The starting design is a 116-residue nanobody (VHH) that has no well-defined position on its target, a HEAT repeat domain-containing protein from Pseudomonadota. All structures and binding outcomes described here are computed rather than measured.

Target sequence: MSPVNVDEWLNEILSRDAMTFEEAYWGERPPANEAVPRILQALTAPLDSYTRGKLIELLGECEDLSVLHVLEKELLSPDESMQFWASLSIDALNSLAPWQKSST

Starting nanobody: QVQLQESGGGLVQAGGSLRLSCAASGNVSSKMEFGWYRQAPGKEREFVAGIHKEKTGYADSVKGRFTISRDNAKNTVYLQMNSLKPEDTAVYYCAARYGPSSPAYWGQGTQVTVSS

The two are predicted to dock like this:
Amino acid sequence: MSPVNVDEWLNEILSRDAMTFEEAYWGERPPANEAVPRILQALTAPLDSYTRGKLIELLGECEDLSVLHVLEKELLSPDESMQFWASLSIDALNSLAPWQKSST
Amino acid sequence: QVQLQESGGGLVQAGGSLRLSCAASGNVSSKMEFGWYRQAPGKEREFVAGIHKEKTGYADSVKGRFTISRDNAKNTVYLQMNSLKPEDTAVYYCAARYGPSSPAYWGQGTQVTVSS
């Protein structure tokens, strides 16, 4: 099975089509060490609150505590929705949520 | 495991209000994440609002109009919907999960129809 292309995967994650997003989110992901830098770059652009929130949620599943600083900054966001997503993401990271999702 | 039952849907005129309820039963925890989603005919199911502990989040299309809340004593989550528009017409689903990466439990949905 070929590795998932990080650029193609991220384009699907950023899609406004909810089904495209859901298939990418719950499907096979590229390695976290390739995805995290690209997610951080994507967070520098203007995004709707839900899409931005999903990127924040993905950081919580990367299995790398170095992103905790980024997540804690989002807890101070003036956007209360970002605070919600950051809270979920921090819990996920501290609970060792897996990067790859089980289909069962 | 958790069972979810939505109620409070119905027909309302544009500009009106409705309050949806999601009663949770079974092994319910105050730490569970709850959310409301909606699906209009011919569209994908979209996020509306979420609550986790004391934090709440909203889709951009409903910010300022909808409020999610939780009554832990009653294990019930609410969606107060104000200033309703015809584009809010959808089946509204309650969802809950125990924690990160846990599968969500879904209710059966309640229809909200907003007439112009």
């Amino acid at each position: 099975m070929s590795p998932v292309n990080v650029d193609e995967w991220l384009n699907e994650i950023l899609s406004r089509d909810a089904m495209t997003f859901e298939e990418a989110y719950w499907g096979e992901r590229p390695p976290a060490n390739e995805a995290v830098p690209r997610i951080l770059q994507a967070l520098t652009a203007p995004l709707d609150s839900y899409t931005r929130g999903k990127l924040i949620e993905l950081l919580g599943e990367c299995e790398d505590l170095s992103v905790l600083h980024v997540l804690e900054k989002e807890l101070l966001s003036p956007d209360e929705s970002m605070q919600f997503w950051a809270s979920l993401s921090i819990d996920a990271l501290n609970s060792l949520a897996p990067w790859q999702k089980s289909s069962t | 495991q958790v069972q979810l039952q939505e109620s409070g849907g119905g027909l309302v005129q544009a500009g009106g209000s409705l309050r949806l309820s999601c009663a949770a039963s079974g092994n319910v925890s105050s730490k569970m994440e709850f959310g409301w989603y909606r699906q209009a005919p011919g569209k994908e199911r979209e996020f509306v609002a979420g609550i986790h502990k004391e934090k709440t989040g909203y889709a951009d299309s409903v910010k300022g109009r909808f409020t999610i809340s939780r009554d832990n004593a009653k294990n019930t989550v609410y969606l107060q919907m104000n200033s309703l528009k015809p584009e809010d017409t959808a089946v509204y689903y309650c969802a809950a999960r125990y924690g990160p990466s846990s599968p969500a439990y879904w209710g059966q949905g309640t229809q909200v129809t907003v007439s112009s």

Numbering is sequential along each chain, not by an antibody scheme. Each variant makes one replacement in the incumbent, the best nanobody so far, and is compared with it.

The first variant has proline in place of Gly50, a CDR2 residue with no assignable contacts in the starting design. Its predicted effect is to reduce binding. The nanobody remains unplaced, so contacts cannot explain the loss.

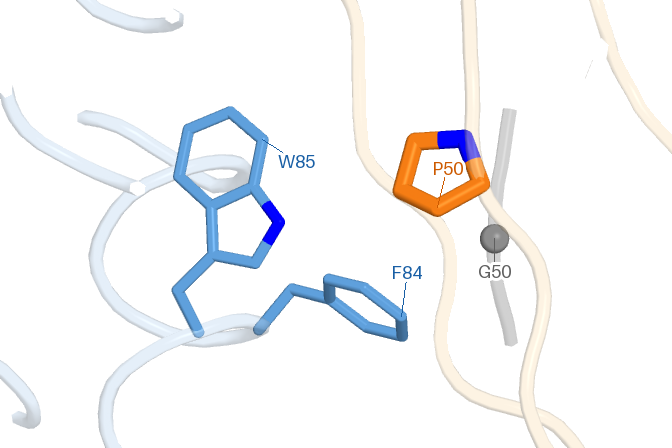
Proline in place of Gly50 near target Phe84 and Trp85, with the old residue in gray, the new in orange and the target's residues in blue. Here and below, any dashes link polar atoms that lie close in one sampled model; the text goes by what most predictions agree on, which may be fewer bonds.

Arginine in place of Gly57 alters another CDR2 glycine without known partners. With the incumbent as the baseline, it lowers predicted affinity. Again no reliable pose emerges to suggest a cause.

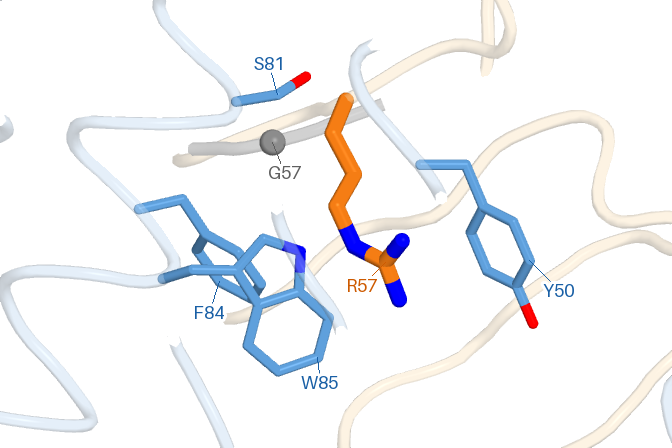
Arginine in place of Gly57, with target Tyr50, Ser81, Phe84 and Trp85.

Methionine in place of Gly50 puts a flexible, nonpolar side chain at the position first tested, still without defined contacts. The computed outcome is a loss of binding. The pose stays unresolved, and the starting design remains the incumbent.

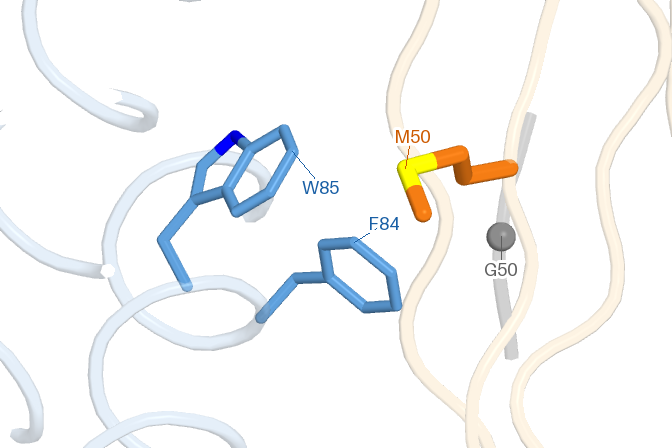
Methionine in place of Gly50, with target Phe84 and Trp85.

In CDR3, arginine is tried in place of Pro100, which likewise has no established partner. Relative to the incumbent, predicted binding improves, and the replacement is carried forward. The nanobody now has a defined pose. Arg100 forms salt bridges with target Glu57 and Glu61, packs against them and against Ala92 and Ala97, and hydrogen-bonds to Tyr25 and the backbones of Glu57 and Leu88. Its own backbone hydrogen-bonds to target Lys101. A long, positive side chain complements this acidic patch and probably anchors the loop.

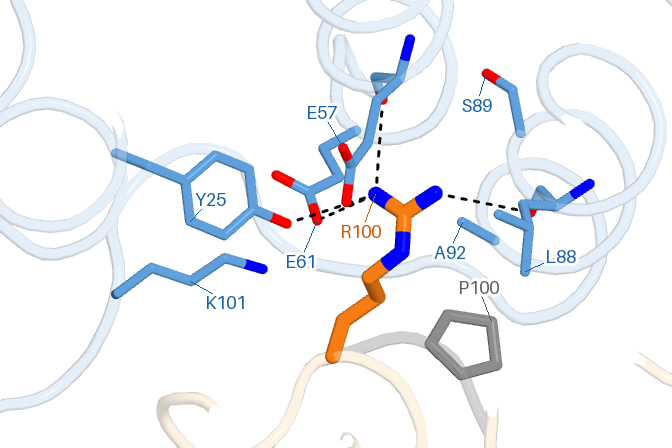
Arginine in place of Pro100, with target Tyr25, Glu57, Glu61, Leu88, Ala92 and Lys101.

Leucine is next tried in place of Gly50, which in the new pose just grazes target Phe84. This variant is expected to come out behind the incumbent. The pose becomes uncertain, perhaps because there is little room for a side chain here.

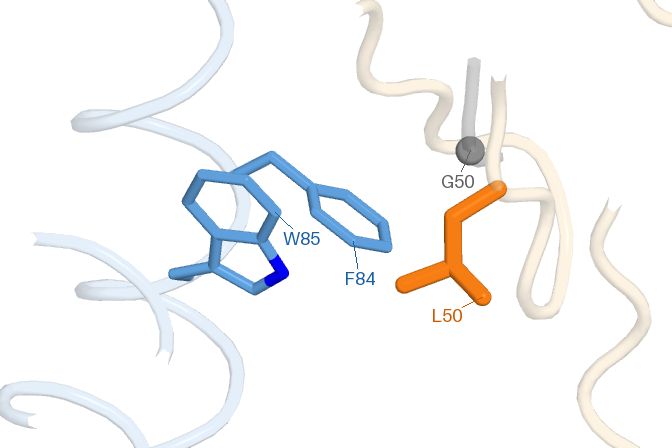
Leucine in place of Gly50, with target Phe84 and Trp85.

Serine in place of Ala104 changes a CDR3 residue in marginal contact with target Glu22 and Trp26. It leaves predicted binding essentially as it was and is not retained. Ser104 hydrogen-bonds to Glu22, but the nanobody's Arg100 loses its bond to target Tyr25, and the two changes may cancel.

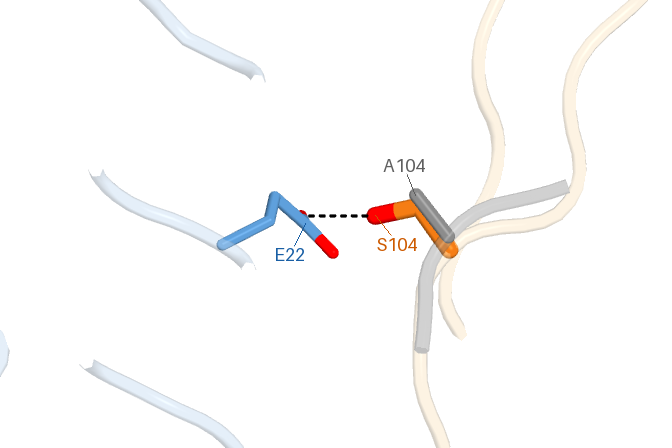
Serine in place of Ala104, with target Glu22.

Tryptophan in place of Pro103 alters a CDR3 residue that packs against target Trp26. Measured against the incumbent's prediction, computed affinity falls sharply. No dependable pose remains. Proline's compact ring may both fit against Trp26 and hold the loop in shape, roles that a bulky indole would fill poorly.

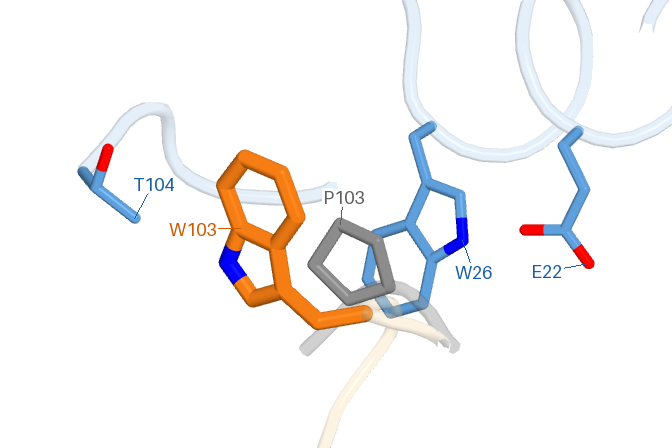
Tryptophan in place of Pro103, overlaid on the earlier design's pose, with target Glu22, Trp26 and Thr104.

Aspartate is introduced in place of Gly57, which now lightly touches target Ser81 and Phe84. The predicted outcome is a large loss of binding, and the nanobody can no longer be placed. Since arginine was also unfavorable, albeit in the starting design, limited space or a need for glycine's backbone freedom is a likelier explanation than the sign of the charge.

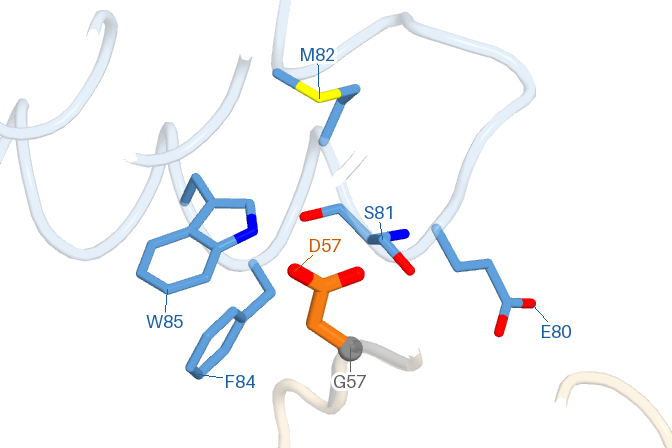
Aspartate in place of Gly57, overlaid on the earlier design's pose, with target Glu80, Ser81, Phe84 and Trp85.

Threonine in place of Ser102 adds a methyl group to a CDR3 residue that brushes target Trp26. Relative to the incumbent, modelled binding deteriorates. The pose is no longer reliable. So slight a contact explains little, though a branched side chain could disturb the loop's conformation.

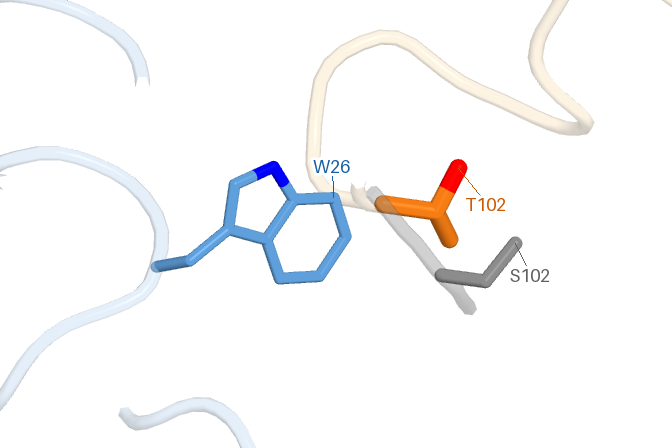
Threonine in place of Ser102, overlaid on the earlier design's pose, with target Trp26.

Serine in place of Gly50 puts a small polar group at the position that skirts target Phe84. The prediction puts this variant behind the incumbent, with its placement in doubt. Proline, methionine, leucine and serine all fare worse than glycine, suggesting that the site is best left without a side chain.

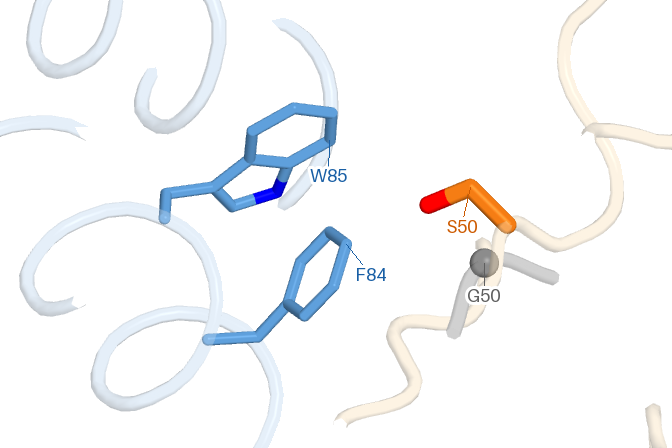
Serine in place of Gly50, with target Phe84 and Trp85.

In CDR1, tyrosine is tried in place of Glu33, which packs on target Phe84 and Leu88 but lies near the like charge of target Glu57. The predicted effect is to reduce binding greatly, and the defined pose disappears. Any relief of repulsion may be outweighed by the difficulty of fitting a rigid ring into the space that glutamate occupies.

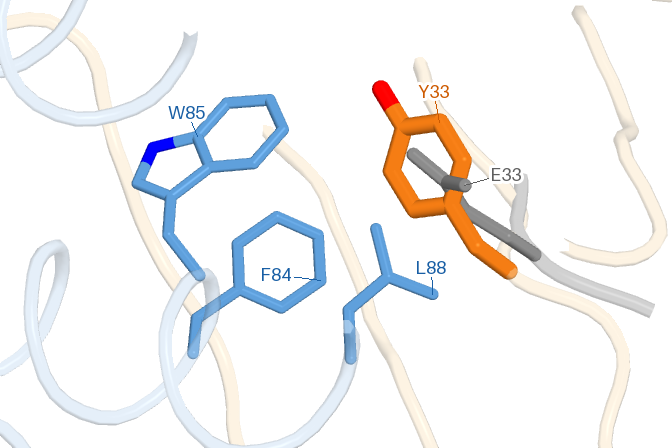
Tyrosine in place of Glu33, with target Phe84, Trp85 and Leu88.

Phenylalanine in place of Ala104 enlarges the residue that has only glancing contact with target Glu22 and Trp26. With the incumbent as the baseline, it raises predicted affinity substantially, and it joins Arg100 in the new incumbent. Phe104 packs against Glu22, plausibly covering the nonpolar stem of that side chain as alanine and serine cannot. Elsewhere, framework Asp60 gains a hydrogen bond to the backbone of target Ser49 while approaching the like-charged Asp48, so a wider adjustment of the pose may contribute.

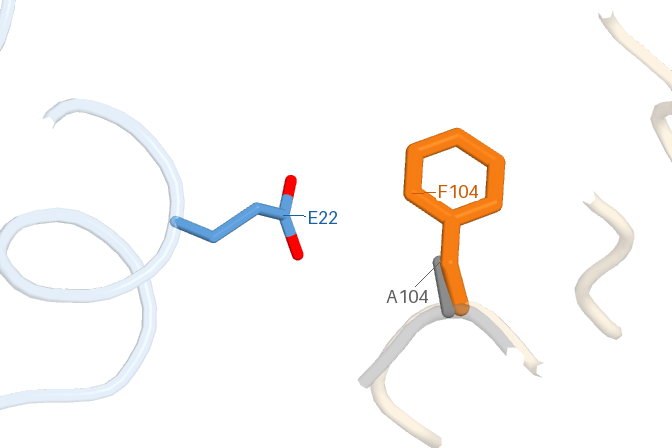
Phenylalanine in place of Ala104, with target Glu22.

Proline in place of Ser101 constrains a CDR3 position that scarcely meets target Trp26. The computed outcome is a large loss of binding. Pro101 packs on target Trp26 and Lys101, and the nanobody's Lys55 gains a hydrogen bond to target Gln83. However, Phe104 loses its packing on target Glu22, and Glu33 moves away from target Glu57. The rigid residue probably reshapes the loop at the expense of Phe104.

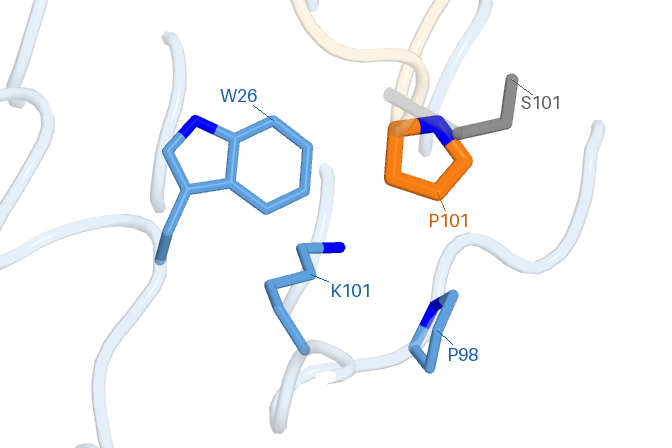
Proline in place of Ser101, with target Trp26, Pro98 and Lys101.

Proline in place of Arg100 restores the original residue where arginine makes salt bridges to target Glu57 and Glu61, backbone hydrogen bonds and packing contacts. Relative to the incumbent, predicted binding deteriorates severely. Pro100 merely packs on target Asp91 and Ala92. The nanobody's His52 gains hydrogen bonds to target Ser87 and Asp91, and its Phe47 meets target Phe84, but framework Tyr37 and Glu44 lose their packing on target Ala18 and Asp17. The shift supports an anchoring role for the arginine.

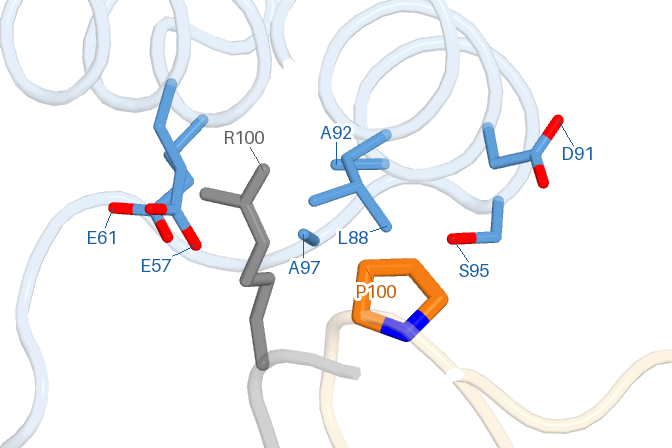
Proline in place of Arg100, with target Glu57, Glu61, Asp91 and Ala92.

Tyrosine in place of Phe104 adds a hydroxyl to the ring lying against target Glu22. This variant is predicted to come out far behind the incumbent. The ring still packs on Glu22, and the nanobody's Lys55 gains a hydrogen bond to target Gln83, so the contacts do not account for the drop. A hydroxyl buried without a partner is one possibility.

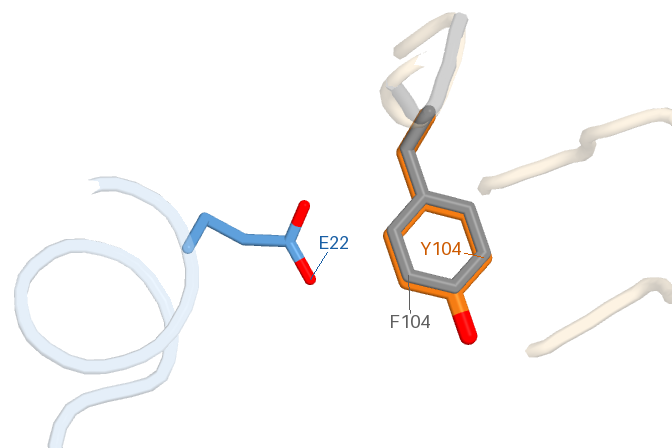
Tyrosine in place of Phe104, with target Glu22.

Aspartate in place of Ser101 brings a negative charge to the position at the edge of target Trp26. It leaves computed binding about as it was, and serine is kept. Asp101 makes the same faint contact. Together with the proline result, this suggests that backbone shape matters more here than side-chain chemistry.

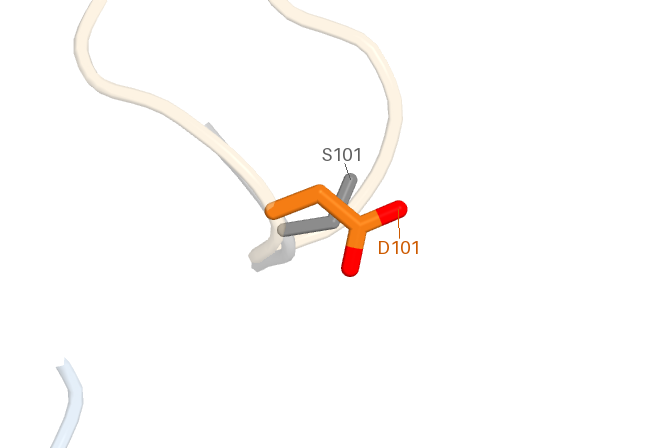
Aspartate in place of Ser101, with no target residue close enough to be drawn.

Methionine in place of Arg97 neutralizes a CDR3 residue that forms a salt bridge with target Glu57 and sits near the positive charge of target Lys54. From the incumbent's baseline, it lowers predicted affinity markedly. The pose becomes indeterminate. Methionine keeps much of arginine's length but cannot pair with glutamate, so the salt bridge appears to outweigh the nearby repulsion.

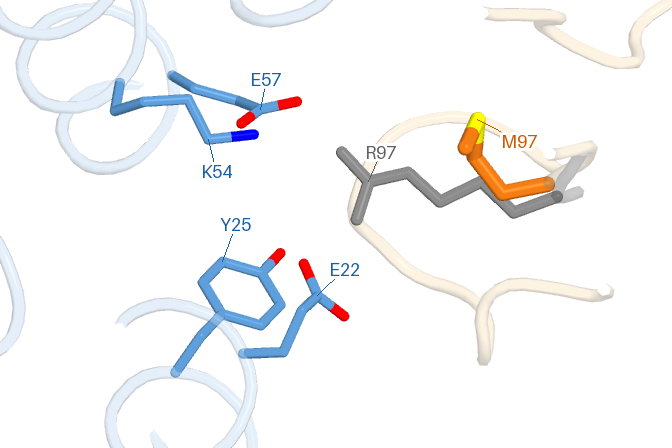
Methionine in place of Arg97, overlaid on the earlier design's pose, with target Glu22, Tyr25, Lys54 and Glu57.

In CDR2, phenylalanine is tried in place of Lys55, which packs against target Gln83, Phe84 and Ser87. The predicted outcome is a gain in binding, and this variant becomes the incumbent. Phe55 keeps those contacts and extends to target Leu75. Nearby, the nanobody's His52 now packs on target Ser87 and hydrogen-bonds to it and to Asp91. An aromatic ring likely suits this uncharged, partly hydrophobic surface better than lysine does.

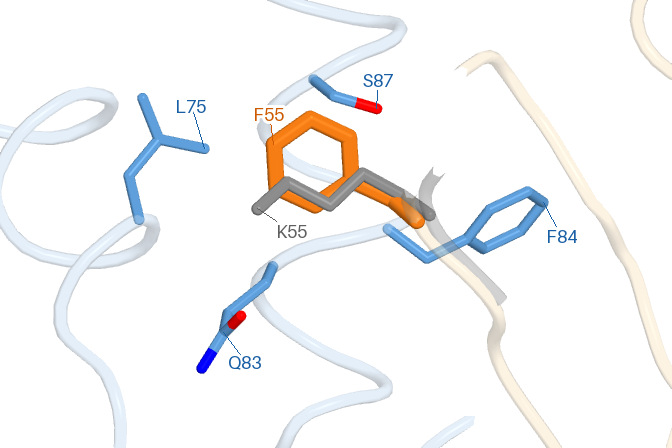
Phenylalanine in place of Lys55, with target Leu75, Gln83, Phe84 and Ser87.

Arginine in place of Gly99 adds a positive charge at a CDR3 position with no persistent target contact. Relative to the incumbent, modelled binding deteriorates greatly. Arg99 only grazes target Ser95 and finds no acidic partner. Glycine's flexibility may be needed to position the neighboring Arg100.

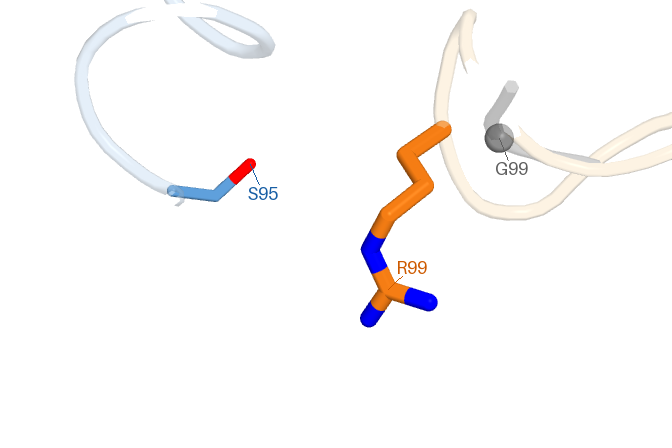
Arginine in place of Gly99, with target Ser95.

The best design overall carries Phe55, Arg100 and Phe104. It has a well-defined modelled interface and is predicted to bind far better than the starting nanobody.

Final nanobody: QVQLQESGGGLVQAGGSLRLSCAASGNVSSKMEFGWYRQAPGKEREFVAGIHKEFTGYADSVKGRFTISRDNAKNTVYLQMNSLKPEDTAVYYCAARYGRSSPFYWGQGTQVTVSS

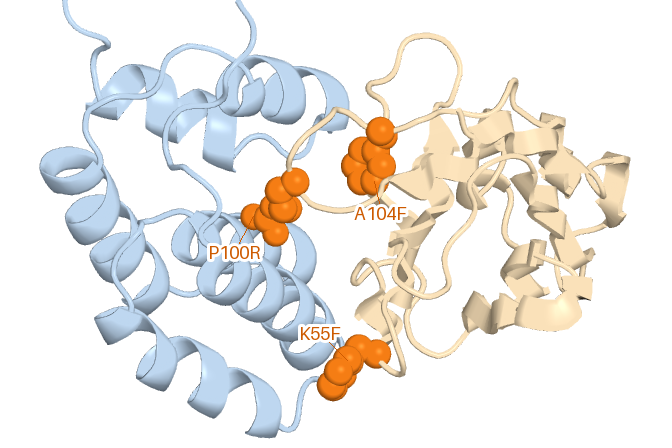
The final complex, with the target in pale blue, the nanobody in pale orange and the side chains that differ from the start as orange spheres.

For this target, the predictions favor arginines at binder positions 97 and 100, the first paired with target Glu57 and the second with Glu57 and Glu61, and also bonded to Tyr25. They favor nonpolar rings nearby: Pro103 against target Trp26, and phenylalanine rather than tyrosine at 104 against target Glu22. In CDR2, phenylalanine at 55 suits the surface around target Leu75 and Phe84.

Other modelled contacts are not tested by replacement. The nanobody's His52 bonds to target Ser87 and Asp91, Lys53 pairs with Asp91, and the Tyr58 backbone bonds to Ser81. In the framework, Phe47 packs on target Tyr50 and Trp85; Tyr37, Glu44 and Arg45 meet the target's Asp17 to Met19 segment; and Asp60 and Lys63 bond to target Ser49, with Lys63 also pairing with Asp79.

The predictions favor keeping the binder's glycines at 50, 57 and 99, and avoiding proline at 100 or 101, threonine at 102, and large aromatics at 33 or 103. Glu33 and Arg97 each outperform the neutral replacement tried, despite nearby like charges, and added positive charge is favored only where it reaches an acidic partner.